A nanobody against a DUF427 protein from Sciscionella

How can a binder hold a surface that mixes arginines, greasy side chains and exposed backbone? Each calls for different chemistry, and a short loop has few positions with which to supply it. That is the problem posed by this site on a DUF427 domain-containing protein from Sciscionella.

Target sequence: MTIARLNGEVLAESSETLVLDGKHYFPRRSVRSGYFRPVRSDENGASHYAVTIDGNTTECAELYGKVPDPRLADHVLFSGPVEIED

Starting nanobody sequence: DVQLVESGGGLVHPGGSLRLSCAASGRNPFRLSMGWFRQAPGKDREFVAAINAVDGSTYYADSVQGRFTISRDNDKNSVYLQMNSLKPEDTAVYYCAASEDPKTRLRPEDVDYWGRGTQVTVSS

Co-folded model of the target and the binder:
């Protein structure tokens, strides 16, 4: 069971993360908490999202759409201050 | 996982107004691009209006520009369509639509979720 946590709040919890190069990619449907607003897209099909906690906006997630590796489709990679607990 | 529920349809005289609402139920913490399509009897489903997830930009079909206003909640996936100066030609089933693509202008091929529809009838 892998958990993504930010400031004590569990953002996602899954036993089905995809692990590539030491990074955990969470199924989108396993994201349970937060309200993620999109801030930008990149050339590779990922959309970058931020959350606001206590007035502070933190860019902390990449949602993968259609990408060359179909395993990553519909998966989220957390970043920045998000902690991954295995 | 996401279910869209429309409300606010009904019967109104020409020149009247209606306000449609659509709420996404279920767990989806990601802001969606949302909008409205409509389908009159014997015609294809056509785009009405959309609001972009990133910057809140709004888009309208030419036939409704200036009469309809789309808006959304800031902190949940809900969208509204204020329809003013209604005409008989606006009679249709109105469908809420949503996409996980935050950049889309809500083309039909980009829609991930459709609502069940709500009837709007403009009749004298």
């Amino acid at each position: 069971m892998t958990i993504a946590r930010l400031n004590g709040e569990v953002l996602a919890e899954s036993s089905e993360t995809l692990v590539l190069d030491g990074k955990h990619y969470f199924p989108r449907r396993s994201v349970r908490s937060g309200y993620f607003r999109p801030v930008r897209s990149d050339e590779n099909g990922a959309s970058h999202y931020a959350v606001t906690i206590d007035g502070n906006t933190t860019e902390c997630a990449e949602l993968y759409g259609k990408v060359p590796d179909p395993r990553l489709a519909d998966h989220v990679l957390f970043s920045g201050p998000v902690e991954i607990e295995d | 996982d996401v279910q869209l529920v429309e409300s606010g349809g009904g019967l109104v005289h020409p020149g009247g107004s209606l306000r449609l609402s659509c709420a996404a139920s279920g767990r989806n913490p990601f802001r969606l691009s949302m909008g409205w399509f409509r389908q009159a009897p014997g015609k294809d489903r056509e785009f009405v209006a959309a609001i972009n997830a990133v910057d809140g930009s709004t888009y309208y079909a030419d036939s409704v520009q200036g009469r309809f206003t789309i808006s959304r909640d800031n902190d949940k996936n809900s969208v509204y369509l204020q329809m003013n100066s209604l005409k008989p030609e606006d009679t249709a089933v109105y469908y809420c639509a949503a996409s996980e693509d935050p950049k889309t202008r809500l083309r039909p091929e980009d829609v991930d979720y459709w609502g069940r529809g709500t009837q709007v009838t403009v009749s004298s």

Numbering runs sequentially along each chain, with no antibody scheme applied. All structures here are models, and the effects on binding are estimates that no experiment has checked. Each step makes one edit to the working design, the best nanobody so far.

What does K103R do in the binder's CDR3? Predicted binding is about the same. Lysine and arginine both rest against target S41, and both are long and positive, so the interface changes little. The working design keeps K103.

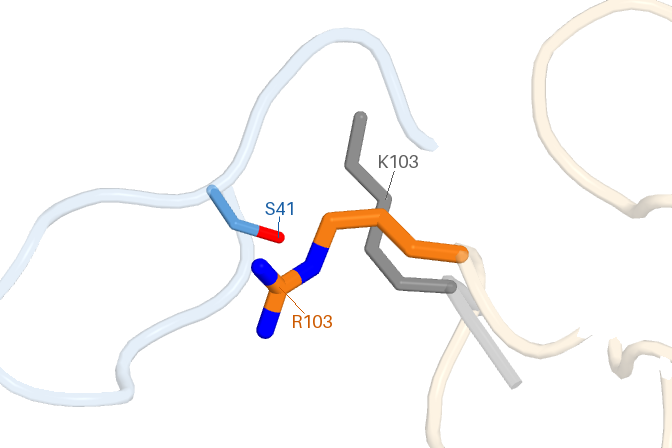
Binder edit K103R beside target S41, with the old side chain in gray, the new one in orange and the target in blue. Dashes in these pictures mark polar contacts in a single prediction; the text goes by what most predictions agree on, which may be fewer bonds.

How does F30I fare in CDR1? The variant is predicted to bind far more weakly. Binder F30 nestles among target R28, V31, F36, Y49 and V76, whereas the isoleucine variant cannot be placed reliably. A shorter, branched side chain probably fills this largely hydrophobic pocket less well than a flat ring. F30 stays.

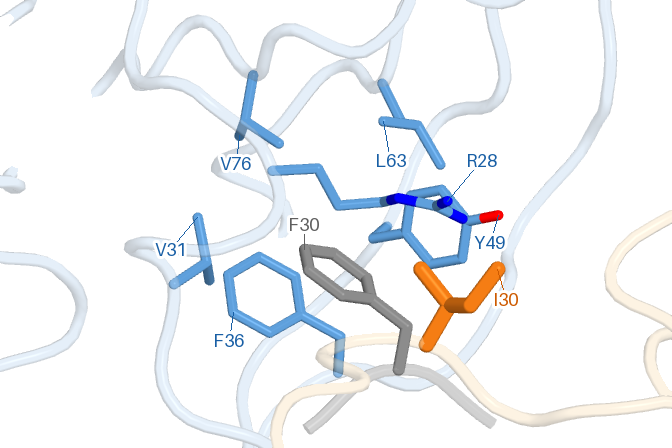
Binder edit F30I with target R28, V31, F36, Y49, L63 and V76.

What follows from P29A, next door in CDR1? This nanobody is predicted to bind much more weakly. Binder P29 lies against target V31 and F36, and its backbone hydrogen-bonds to that of F36. Alanine yields no dependable model of the complex, perhaps because a methyl group offers too little surface. Proline is retained.

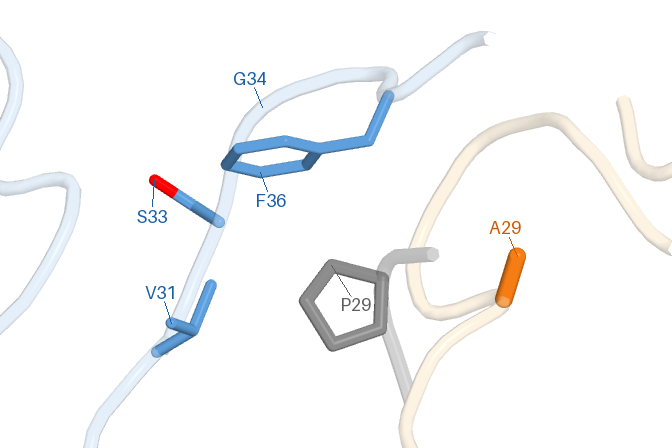
Binder edit P29A with target V31, S33, G34 and F36.

What is the effect of R27L, also in CDR1? The edit is predicted to make binding far weaker. Binder R27 sits near target R32, so removing its charge might seem to relieve repulsion, yet the leucine variant has no trustworthy placement. The contacts do not explain the loss, and R27 remains.

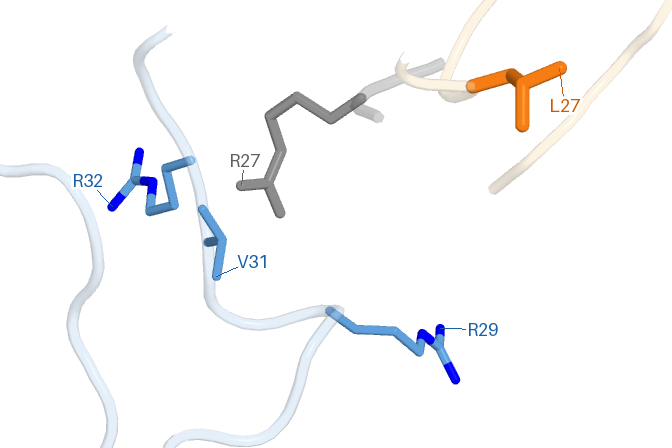
Binder edit R27L, laid onto the earlier design's pose, with target R29, V31 and R32.

Back in CDR3, how does P102S turn out? It is predicted to bind much more weakly. Binder P102 presses against target P38, while with serine the binding arrangement is uncertain. A small, polar, more flexible residue may sacrifice both the nonpolar contact and the shape of the loop. The working design keeps P102.

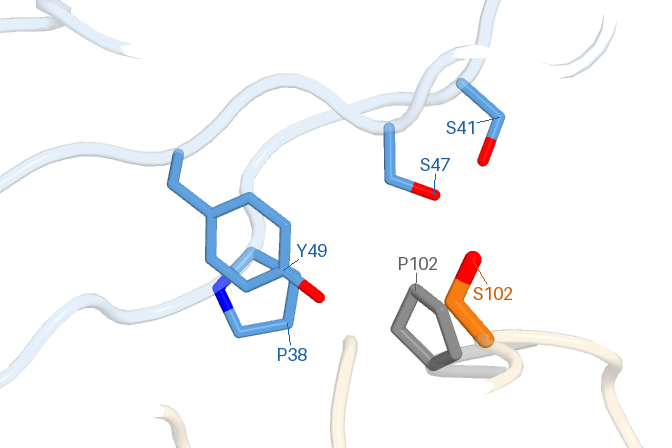
Binder edit P102S, laid onto the earlier design's pose, with target P38, S41, S47 and Y49.

What about K103N in the same loop? This variant is predicted to bind more tightly. Lysine touches target S41, but asparagine makes no lasting contact with the target, so no new interaction accounts for the gain. Shedding a long positive side chain near an arginine-rich surface may help, which would also fit arginine being no better than lysine. K103N joins the working design.

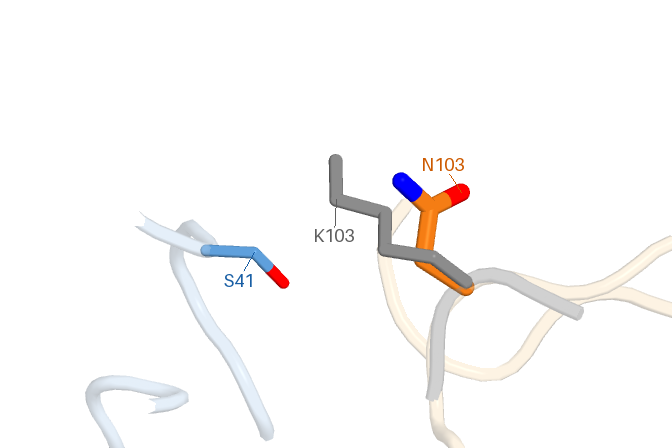
Binder edit K103N beside target S41.

How does R31W play out in CDR1? The nanobody is predicted to bind far more weakly. Binder R31 runs along target Y35, R37 and P38 and forms a backbone hydrogen bond with F36, despite the like charge of R37. The tryptophan variant settles into no convincing position, possibly because its rigid rings cannot follow the path of a flexible arginine. R31 stays.

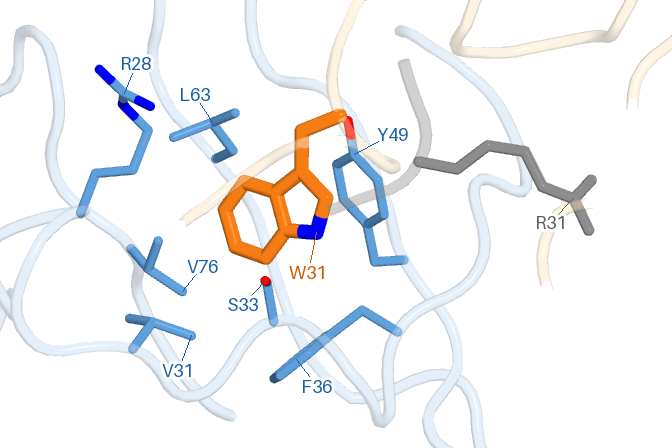
Binder edit R31W with target R28, V31, S33, F36, Y49, L63 and V76.

What does P29A do now that the binder carries N103? Again it is predicted to bind much more weakly. Proline supplies packing on target V31 and F36, and the alanine version still cannot be positioned with confidence. The CDR3 edit does not rescue it, so it is set aside.

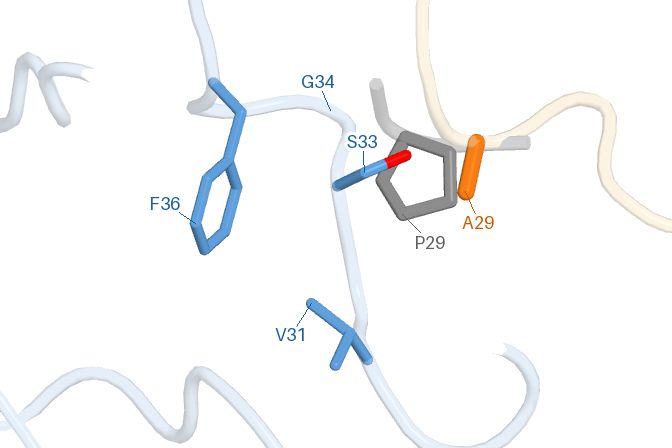
Binder edit P29A in the N103 background, with target V31, S33, G34 and F36.

And P29Q, at the same position? With glutamine, the binder is predicted to bind more tightly. It keeps proline's contact with target V31 and the backbone bond to F36. It gives up packing on F36 in this model, but reaches R32 and S33 and hydrogen-bonds to the backbone of G34. Length and a polar tip, both absent in alanine, seem to suit this target loop. P29Q is carried forward.

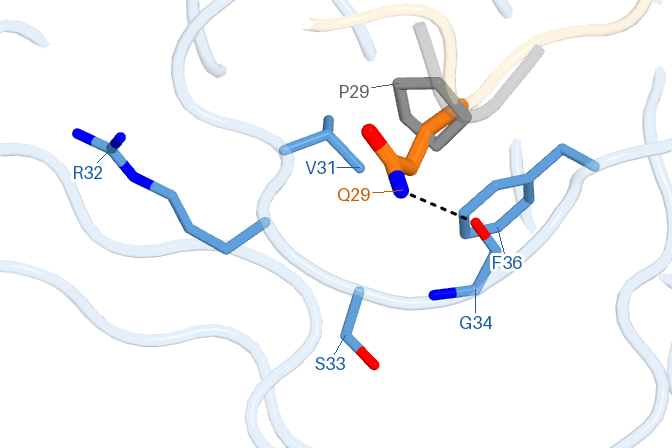
Binder edit P29Q with target V31, R32, S33, G34 and F36.

What happens with R31Y in CDR1? It is predicted to bind far more weakly. Tyrosine preserves the backbone bond to target F36 and the packing on R37 and P38, but loses arginine's contact with Y35. Binder N77, in the framework, also loses its hydrogen bond to Y35, and binder Q29 now touches target G34 without bonding to it. These losses appear to outweigh any relief from charge repulsion. The edit is dropped.

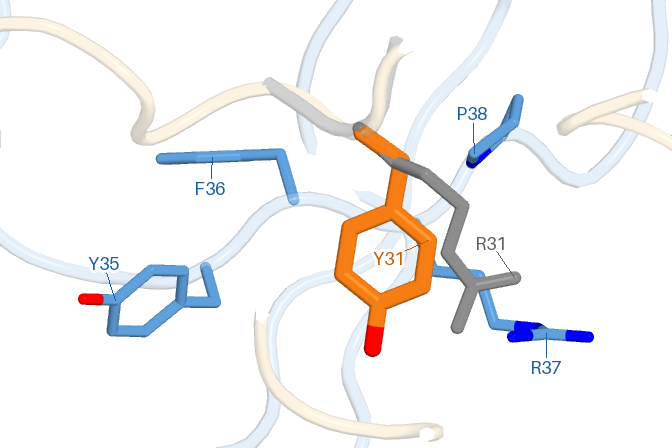
Binder edit R31Y with target Y35, F36, R37 and P38.

Where does Q29F in CDR1 lead? The result is predicted to bind much more weakly. Glutamine lies along target V31, R32 and S33 and bonds to G34, while phenylalanine leaves the complex poorly defined. The ring cannot make that side-chain hydrogen bond, but neither can the tolerated proline, so bulk is probably part of the trouble. Q29 stays.

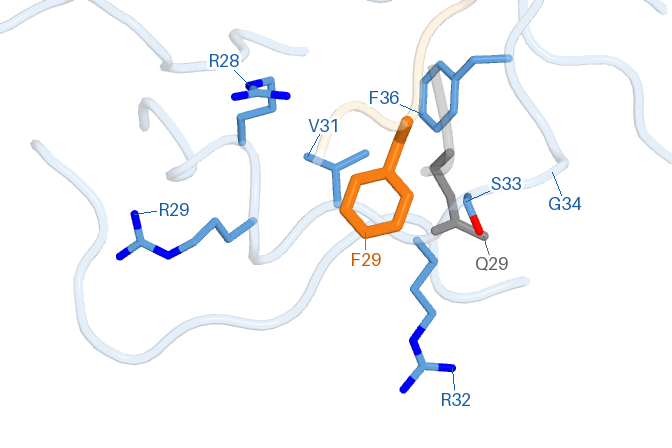
Binder edit Q29F with target R28, R29, V31, R32, S33, G34 and F36.

How does the neighboring edit F30M compare? This one is predicted to bind far more weakly. In the working design, F30 contacts target R28, V31, F36, Y49, L63 and V76. Methionine reaches all but V31, and binder Q29 trades its hydrogen bond to target G34 for simple contact. As with isoleucine, hydrophobicity seems insufficient without the ring's shape. F30 is kept.

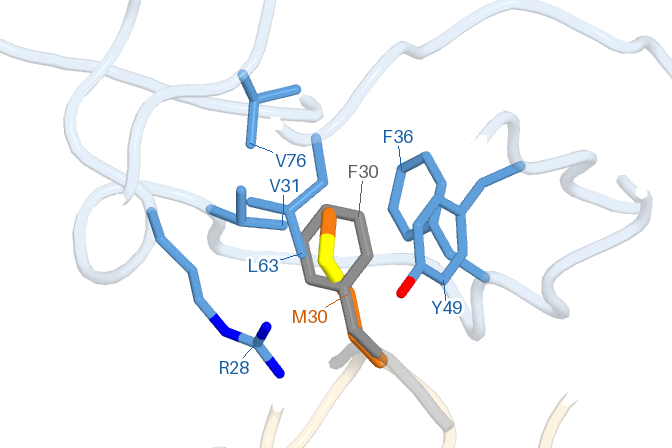
Binder edit F30M with target R28, V31, F36, Y49, L63 and V76.

What comes of R31T in CDR1? The variant is predicted to bind much more weakly. Threonine keeps the backbone bond to target F36 and the contact with P38, and adds hydrogen bonds to Y35 and the F36 backbone. However, it no longer packs against Y35 or R37 as arginine does. Together with the aromatic variants, this suggests that a long, flexible side chain matters more here than extra hydrogen bonds. R31 remains.

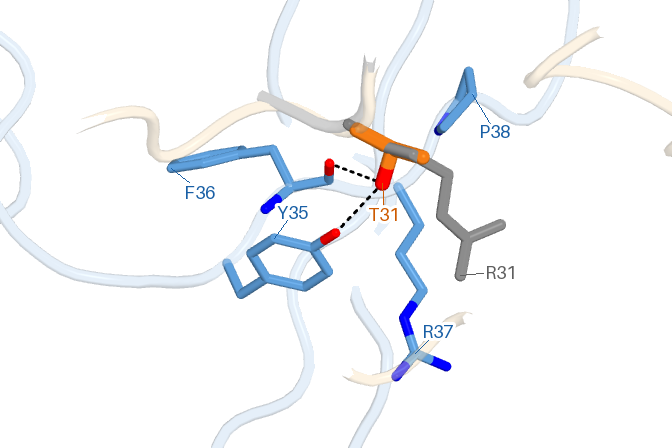
Binder edit R31T with target Y35, F36, R37 and P38.

What does N28Y do in CDR1? The edited nanobody is predicted to bind more tightly. Asparagine only grazes target Y35, whereas tyrosine lies against target R28. Binder E100 loses its salt bridge to that arginine, but an aromatic ring is a good partner for a flat, positive guanidinium group, and the exchange appears worthwhile. N28Y enters the working design.

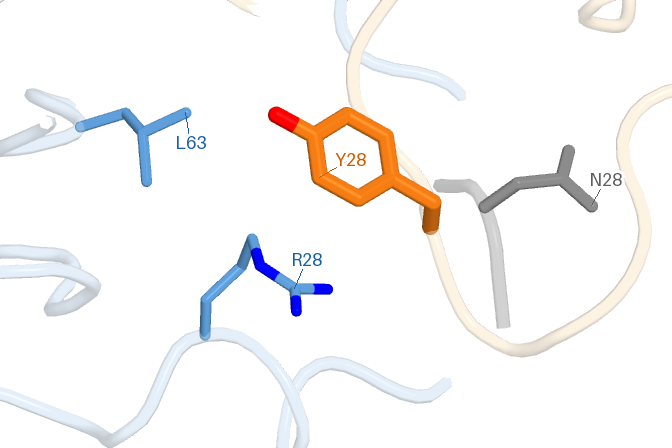
Binder edit N28Y with target R28 and L63.

What if that position then takes Y28R? It is predicted to bind far more weakly. Tyrosine's packing gives way to a binder arginine close to the target's own R28, a likely source of repulsion. Binder E100 regains its salt bridge, but binder Q29 loses its hydrogen bond to target G34, instead resting against S33 and G34. The working design keeps Y28.

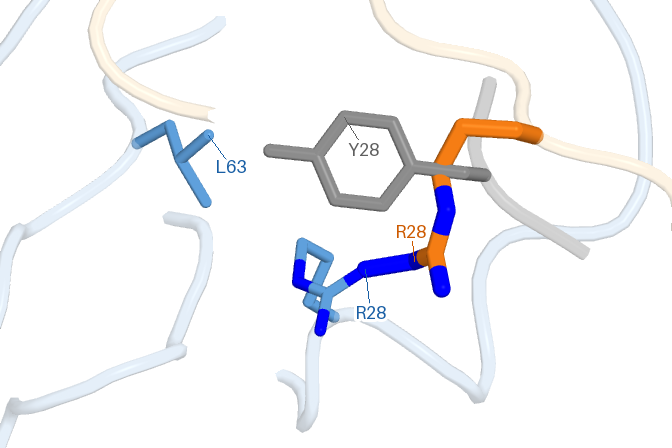
Binder edit Y28R with target R28 and L63.

How does F30Y fare in CDR1? With tyrosine, the nanobody is predicted to bind much more weakly. Phenylalanine occupies the pocket lined by target R28, V31, F36, Y49, L63 and V76, and the variant gives no credible bound structure. The added hydroxyl may crowd the pocket or be buried without a partner. F30 stays.

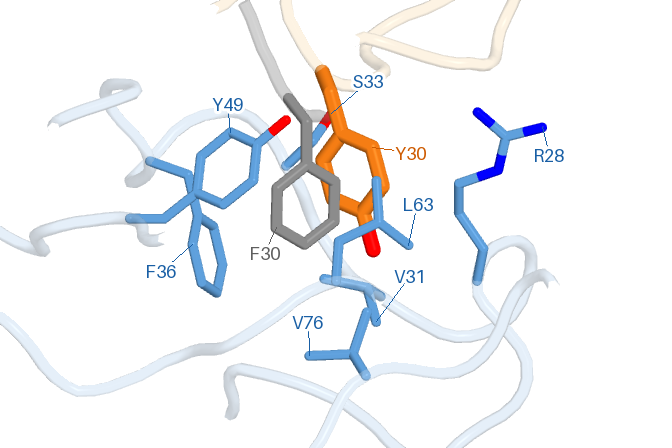
Binder edit F30Y with target R28, V31, F36, Y49, L63 and V76.

The best design overall carries N28Y, P29Q and K103N. It is predicted to bind far more tightly than the starting nanobody, and its interface is modeled with confidence.

Final nanobody sequence: DVQLVESGGGLVHPGGSLRLSCAASGRYQFRLSMGWFRQAPGKDREFVAAINAVDGSTYYADSVQGRFTISRDNDKNSVYLQMNSLKPEDTAVYYCAASEDPNTRLRPEDVDYWGRGTQVTVSS

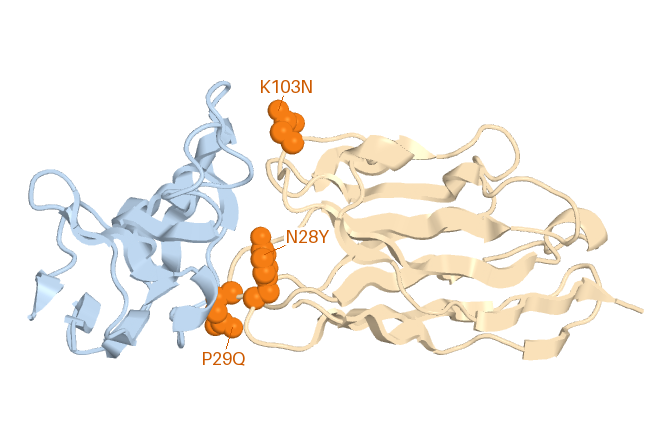
The whole final complex, with the target in pale blue, the binder in pale orange and the side chains that differ from the start as orange spheres.

For this target, the predictions favor an interface centered on binder positions 28 to 31: an aromatic ring at 28 against target R28, glutamine at 29 bonding to the G34 backbone, phenylalanine at 30 in the hydrophobic pocket, and a long, flexible arginine at 31 along Y35, R37 and P38. They also favor keeping binder R27 and P102, with a short, neutral asparagine at 103. Supporting contacts in the final model, untested by edits, include binder V54 on target P38, binder N77 on target Y35, and salt bridges from binder D75 and D112 to target R37 and K66, respectively.

The predictions argue against leucine at 27, a positive charge at 28, a tiny or bulky aromatic residue at 29, even close substitutes for phenylalanine at 30, a short or aromatic residue at 31, and serine at 102. They also caution against removing an arginine simply because it lies near one on the target.